# Nanobody designs against a Paenibacillus acyl carrier protein

Target, acyl carrier protein from Paenibacillus: MEHSEAAVLIRGFIGKHLVVFDDDATFTDEDHIFQMGFVNSLFAMEMVGFVEREFGITVEGDDLDIANFSSVRNILRFVEQKRTVM

Starting nanobody (both chains numbered sequentially): QVQLVESGGGLVQAGGSLRLSCTASGRTDSIDIMAWFRQAPGKERDRVSAIEWSDGTTWYHDSVKGRFTISRDNAKNTVYLQMNSLKPEDTAVYYCAAYAIDPDRPTKFGIYWGQGTQVTVSS

Modelled complex:
């Protein structure tokens, strides 16, 4: 699994959808981007679509849990799990 | 669990107006946000506008600010998109979307999409 490549793509997508307007809008891979207010529920709709397209996985109804999408690390973990179960 | 039906699309001349409607049915008490997206031919689906169900807070893509207005009718579970000063660049299939939170499982959510309604703006 190419974690560094996937992480770059995920960070880039999150960065394009930030809802904050100041210079302090930075995040680590461990930061909970929803709790920090950096993204909103509209972002969740776009993130699921992004993950499916970019990583060639299917997000099922049981997968729709904020724990899977709340940080770069959690998204990476989710993608890895779906790819190994395919 | 949530079904969305759009209406109001059509053909209109540049500078004209259209009003889109999207009515939700099913588990509508779980809806947190409703939104409009659009997809032009050969392009990815892009966000247009959104409204938070609880407090009415709105969001607009910069390309539509001042021209489009999102609103809702809580009693009818309906969201509207008033589109004024339409441009040929607004031509797209417009999709209604809903983000829902399961009140019994607060980390669980749902994402639902309508079938789409075509908007064509002629020059």
């Amino acid at each position: 699994m190419e974690h560094s490549e996937a992480a770059v793509l995920i960070r880039g997508f999150i960065g394009k959808h930030l809802v904050v307007f100041d210079d302090d809008a930075t995040f680590t891979d461990e930061d909970h981007i929803f709790q920090m207010g950096f993204v909103n529920s509209l972002f969740a709709m776009e993130m699921v679509g992004f993950v499916e397209r970019e990583f060639g996985i299917t997000v099922e109804g049981d997968d729709l849990d904020i724990a899977n999408f709340s940080s770069v690390r959690n998204i990476l973990r989710f993608v890895e799990q779906k790819r190994t179960v395919m | 669990q949530v079904q969305l039906v759009e209406s109001g699309g059509g053909l209109v001349q540049a500078g004209g107006s259209l009003r889109l409607s999207c009515t939700a049915s099913g588990r509508t008490d779980s809806i947190d946000i409703m939104a409009w997206f659009r997809q032009a031919p050969g392009k990815e689906r892009d966000r247009v506008s959104a409204i938070e169900w609880s407090d009415g807070t709105t969001w607009y893509h910069d390309s539509v600010k001042g021209r489009f207005t999102i609103s809702r009718d809580n009693a009818k579970n309906t969201v509207y998109l008033q589109m004024n000063s339409l441009k040929p660049e607004d031509t797209a299939v417009y999709y209604c979307a809903a983000y829902a939170i399961d009140p019994d499982r607060p980390t669980k959510f749902g994402i639902y999409w309508g079938q789409g309604t075509q908007v064509t703006v002629s020059s």

All structures and effects described here are computational predictions, not measurements.

## I33F + T107Q

Q: Binder I33 in CDR1 touches target S41, while T107 in CDR3 hydrogen-bonds to target D65 and, backbone to backbone, to I66. What does I33F + T107Q do?

A: It is a far poorer predicted binder, with no reliable placement on the target. Either larger side chain may crowd its site.

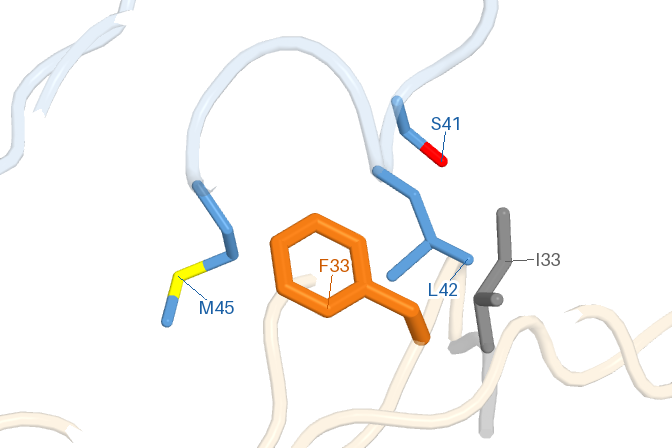
I33F near target S41, L42 and M45, with the old side chain gray, the new one orange and target residues blue. In every panel, a dashed line is a polar contact in that particular model; the text goes by what most predictions agree on, which may be fewer bonds.

## Y99L + F109K

Q: In CDR3, Y99 contacts target S41, A44 and M45. F109 nestles among target V48, L64, D65, I66 and F69, with a backbone hydrogen bond to L64. How does Y99L + F109K fare?

A: It ranks far worse and finds no convincing binding mode. A charged lysine probably suits the largely hydrophobic surroundings of F109 badly.

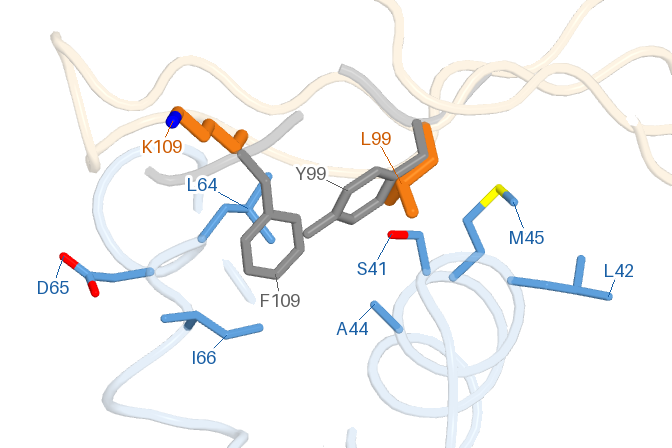
Y99L + F109K overlaid on the template's pose, near target M45, L64 and I66.

## I33L + Y99M

Q: I33 rests on target S41, and Y99 on S41, A44 and M45. What follows from I33L + Y99M?

A: The pair is predicted to improve binding and becomes the template, the base for further mutations. L33 extends to target L42 and M45, while M99 keeps the tyrosine's partners. Binder A97 now reaches target M45, and F109 reaches A44, suggesting a closer hydrophobic fit.

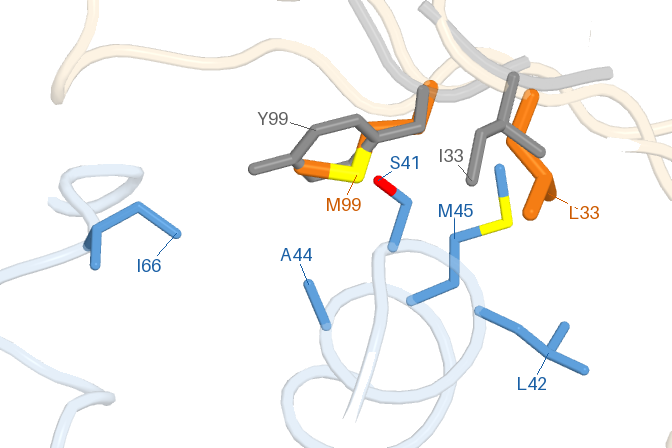
I33L + Y99M beside target S41, L42, A44 and M45.

## E52Y + A97I

Q: E52 in CDR2 grazes target N40, and A97 in CDR3 touches target M45. What about E52Y + A97I?

A: A large predicted loss follows. Y52 hydrogen-bonds to target N40 and the L42 backbone, and I97 still meets M45, but binder M99 loses target A44. These contacts do not readily explain the drop.

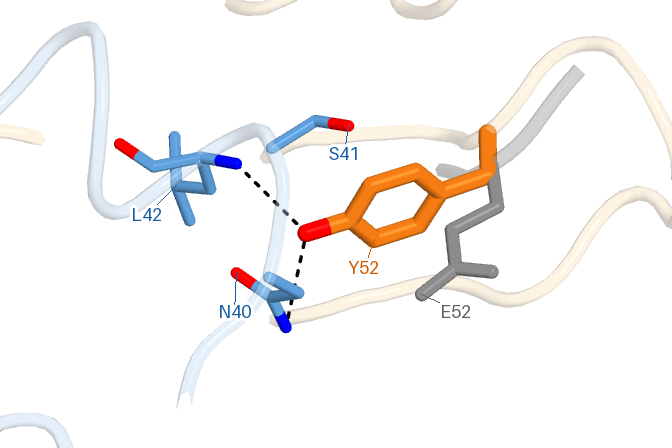
E52Y beside target N40, S41 and L42.

## A97I + K108G

Q: A97 lies against target M45. K108 in CDR3 leans on target D65 and hydrogen-bonds to the D62 backbone. How does A97I + K108G compare?

A: It ranks far worse, and its position is uncertain. Glycine may loosen the loop, or isoleucine may be too bulky at 97.

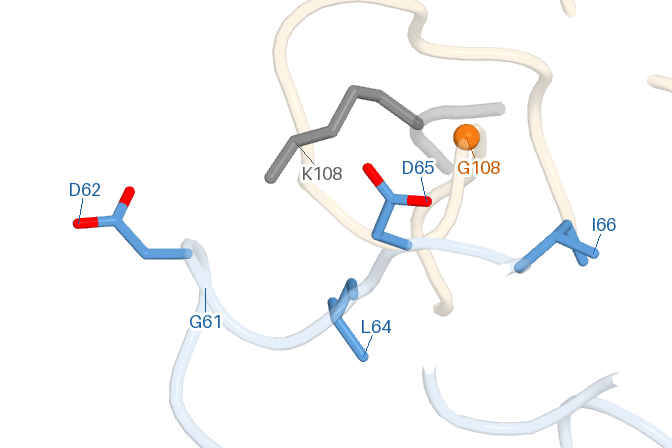
K108G superimposed on the template's pose, near target D62 and D65.

## W59V + M99L

Q: W59 in CDR2 contacts target L42, and M99 contacts target S41, A44 and M45. Where does W59V + M99L land?

A: It is a better predicted binder and the new template. V59 only brushes target L42, L99 keeps S41 and M45, and binder E52 gains a hydrogen bond to N40. Binder F37 and R47 lose target L42 and H17, respectively, while binder D46 is no longer near the like-charged target E46. The smaller side chains may let the nanobody settle differently.

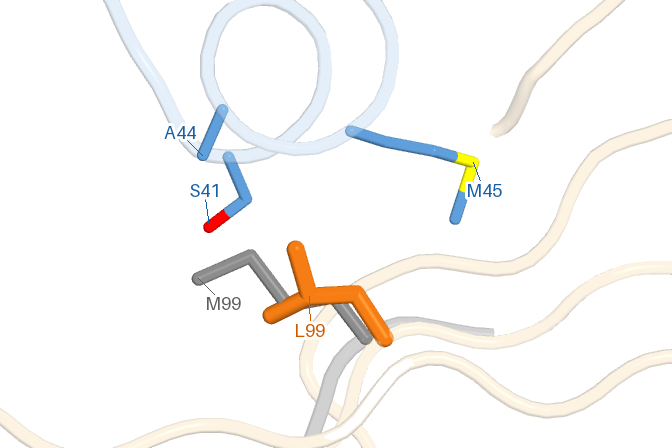
M99L beside target S41, A44 and M45.

## A50P + V59P

Q: In CDR2, A50 sits against target L42, which V59 just grazes. What is the effect of A50P + V59P?

A: It is computed to be unfavorable. Neither proline keeps a stable contact, binder L33 loses target M45, and E52 loses its bond to target N40. Proline may distort the supporting strands.

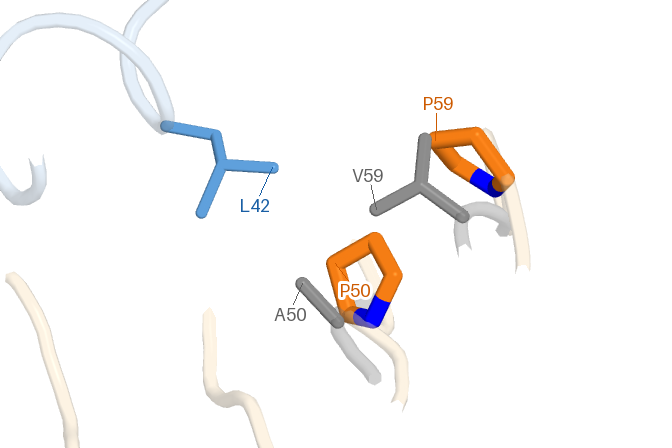
A50P + V59P near target L42.

## L33K + I111T

Q: L33 covers target S41, L42 and M45, while I111 in CDR3 meets target M45 and V48. What happens with L33K + I111T?

A: Predicted binding is greatly impaired, with no dependable arrangement of the complex. Both mutations bring polar groups to a hydrophobic patch, a likely mismatch.

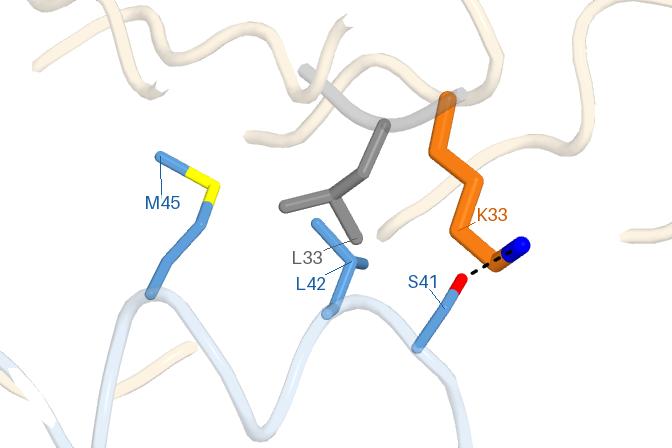
L33K near target S41, L42 and M45.

## L33I + G110A

Q: L33 contacts target S41, L42 and M45, and G110 in CDR3 skims target L64. How does L33I + G110A rank?

A: Far worse. I33 keeps target S41 and L42 but misses M45, while A110 still only skims L64. Isoleucine's branching near the backbone may fit less well.

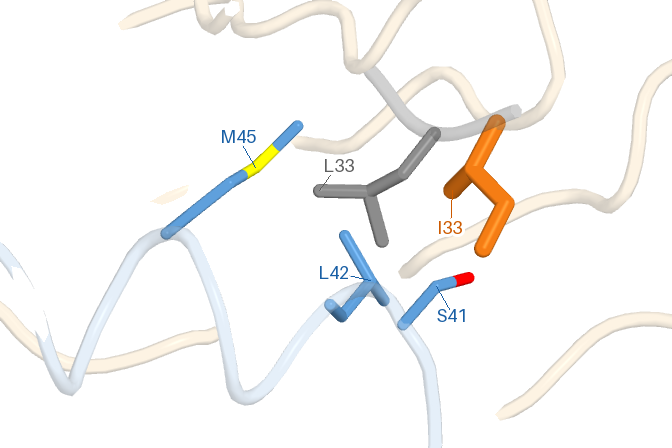
L33I beside target S41, L42 and M45.

## A50F + F109I

Q: A50 touches target L42, and F109 fills the pocket of target A44, V48, L64, D65, I66 and F69. What comes of A50F + F109I?

A: It is computed to be highly unfavorable and docks unreliably. Phenylalanine may crowd position 50, or isoleucine may underfill the pocket.

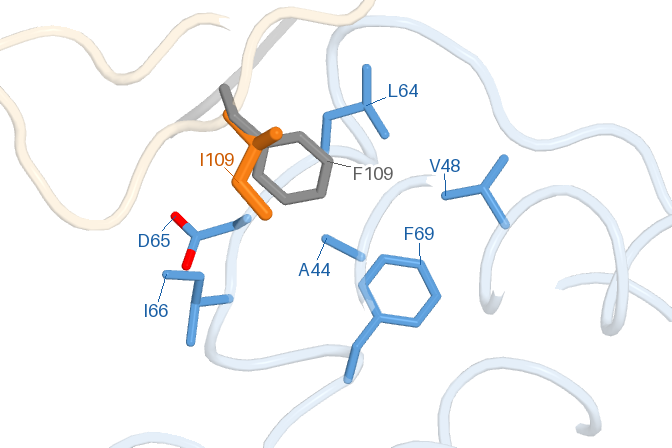
F109I near target V48, L64, I66 and F69.

## E52L + G110S

Q: E52 touches and hydrogen-bonds to target N40, while G110 lightly meets target L64. What does E52L + G110S bring?

A: A predicted gain, so it becomes the template. L52 rests on target N40 without the hydrogen bond, and S110 remains marginal at L64. Removing a negative charge may help against this acidic target, though neither mutation is tested alone.

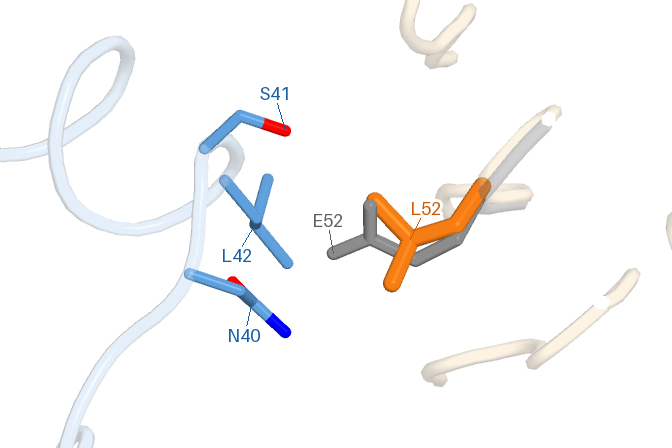
E52L beside target N40, S41 and L42.

## L52T + F109A

Q: L52 lies on target N40, and F109 occupies the pocket around target V48, L64 and F69. How does L52T + F109A do?

A: It is a much poorer predicted binder, lacking a credible placement. Alanine would probably leave the pocket mostly empty.

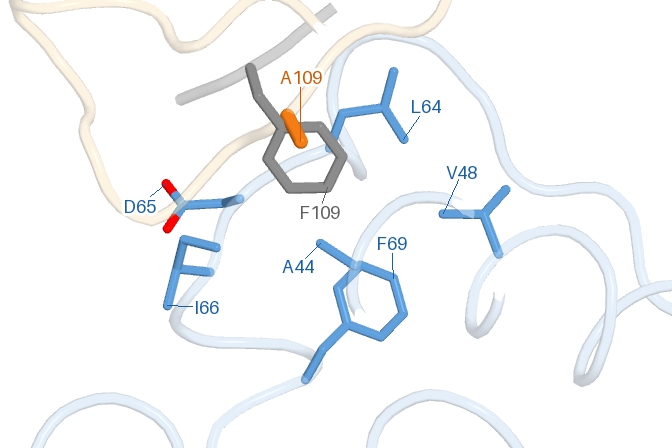
F109A overlaid on the template's pose, near target V48, L64, I66 and F69.

## F109Y + S110D

Q: F109 sits in that same pocket, and S110 brushes target L64. What results from F109Y + S110D?

A: The design ranks far worse, with no clear binding mode. The pocket may not accept a hydroxyl, and aspartate could repel acidic target residues nearby.

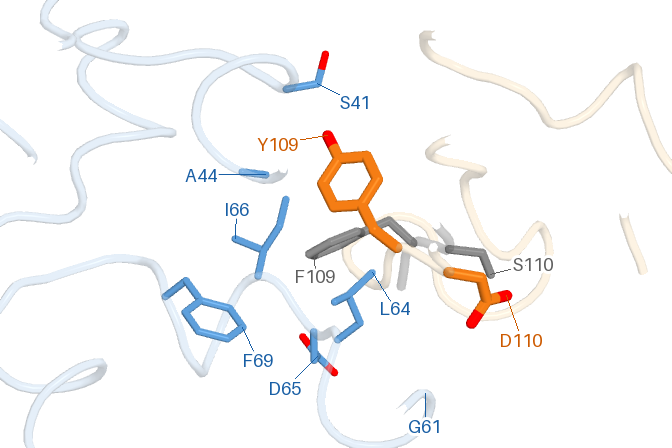
F109Y + S110D near target L64, D65, I66 and F69.

## D32G + F109Y

Q: D32 in CDR1 hydrogen-bonds to target S41, and F109 contacts the pocket lined by target V48, L64 and F69. What about D32G + F109Y?

A: This is a large predicted loss, and the complex is poorly defined. Tyrosine at 109 again falls under suspicion, but glycine also removes the side chain facing target S41.

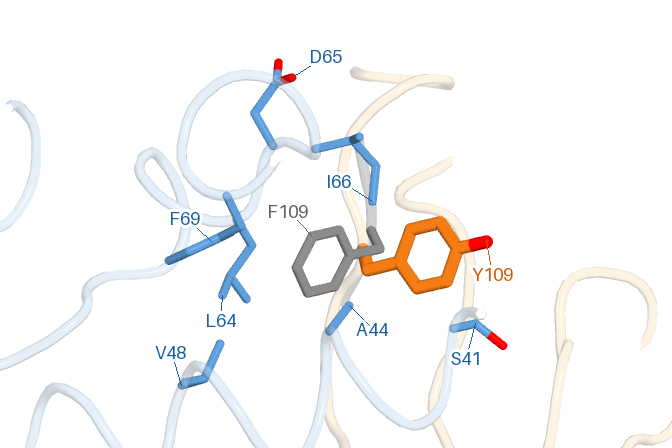
F109Y superimposed on the template's pose, near target V48, L64, I66 and F69.

## A35Y + F109W

Q: A35 in CDR1 grazes target M45, while F109 nestles between target A44, L64 and their neighbors. How does A35Y + F109W compare?

A: It is predicted to impair binding severely, leaving the docking uncertain. Either enlarged side chain may exceed the available space.

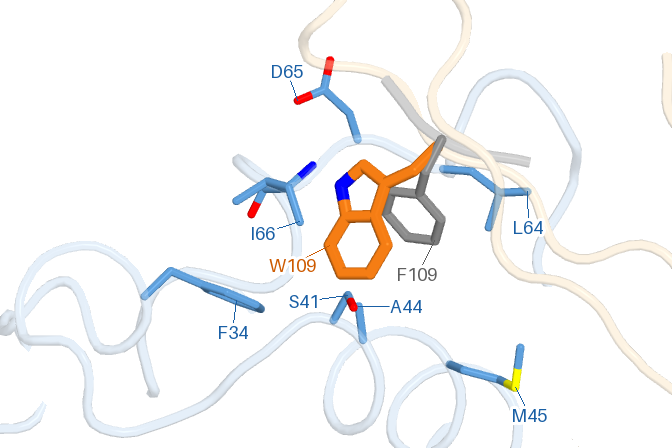
F109W near target A44, M45, L64 and I66.

## D32N + L33I

Q: D32 hydrogen-bonds to target S41, and L33 spans target S41, L42 and M45. What does D32N + L33I do?

A: It ranks far worse. N32 keeps the hydrogen bond, but I33 touches only target L42. Isoleucine again misses M45, suggesting that leucine's shape matters here.

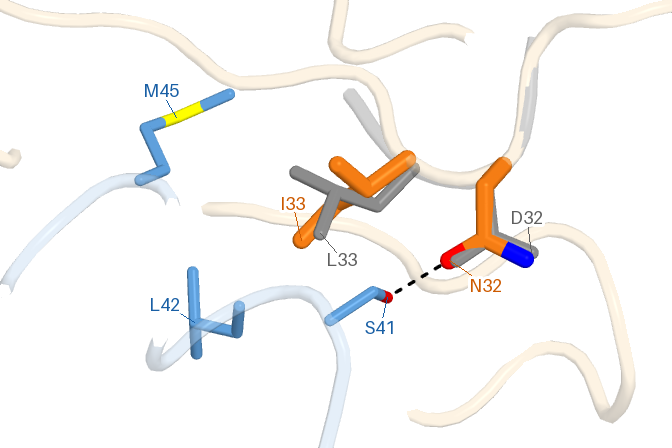
D32N + L33I beside target S41, L42 and M45.

## T107I + S110I

Q: T107 hydrogen-bonds to target D65 and the I66 backbone, and S110 skims target L64. How does T107I + S110I fare?

A: It is computed to be strongly unfavorable, with no trustworthy placement. I107 lacks a hydroxyl to offer target D65, and I110 may crowd the loop.

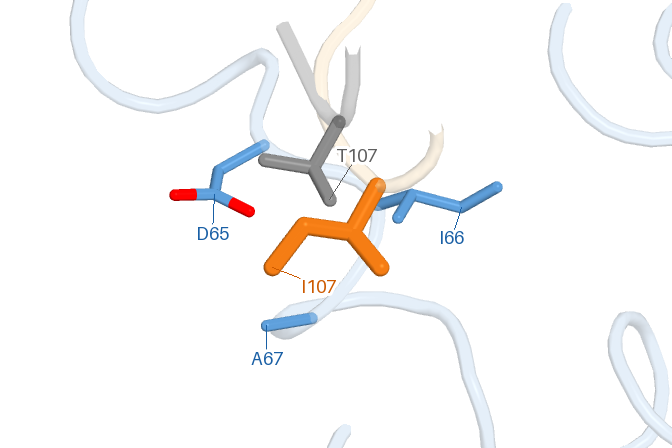
T107I near target D65, I66 and A67.

## What this target wants from a binder

The best design carries I33L + E52L + W59V + Y99L + G110S. It is a far better predicted binder than the start, and its modelled interface is moderately confident.

Final sequence: QVQLVESGGGLVQAGGSLRLSCTASGRTDSIDLMAWFRQAPGKERDRVSAILWSDGTTVYHDSVKGRFTISRDNAKNTVYLQMNSLKPEDTAVYYCAALAIDPDRPTKFSIYWGQGTQVTVSS

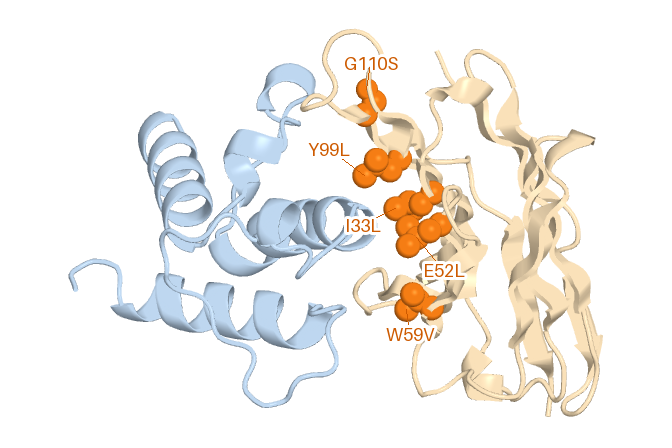
The final complex, with the target pale blue, the binder pale orange and side chains changed from the start as orange spheres.

The predictions favor hydrophobic coverage of target S41, L42 and M45 by moderately sized side chains: leucine at binder 33 and 99, supported by F37, A50, V59, A97 and I111. They also favor keeping phenylalanine at 109, in the pocket around target V48, L64, I66 and F69. Every design replacing it ranks far worse.

Polar contacts frame this core. Binder D32 bonds to target S41, T107 to D65 and I66, and K108 to the D62 backbone, while framework R47 forms a salt bridge with target E46. Leucine at binder 52, against target N40, and a small serine at 110 complete the favored set.

The predictions argue against charges in the hydrophobic core, added bulk at 35, 50 or 97, isoleucine or phenylalanine at 33, and prolines at 50 and 59. Since all mutations come in pairs, each single-position preference remains an inference.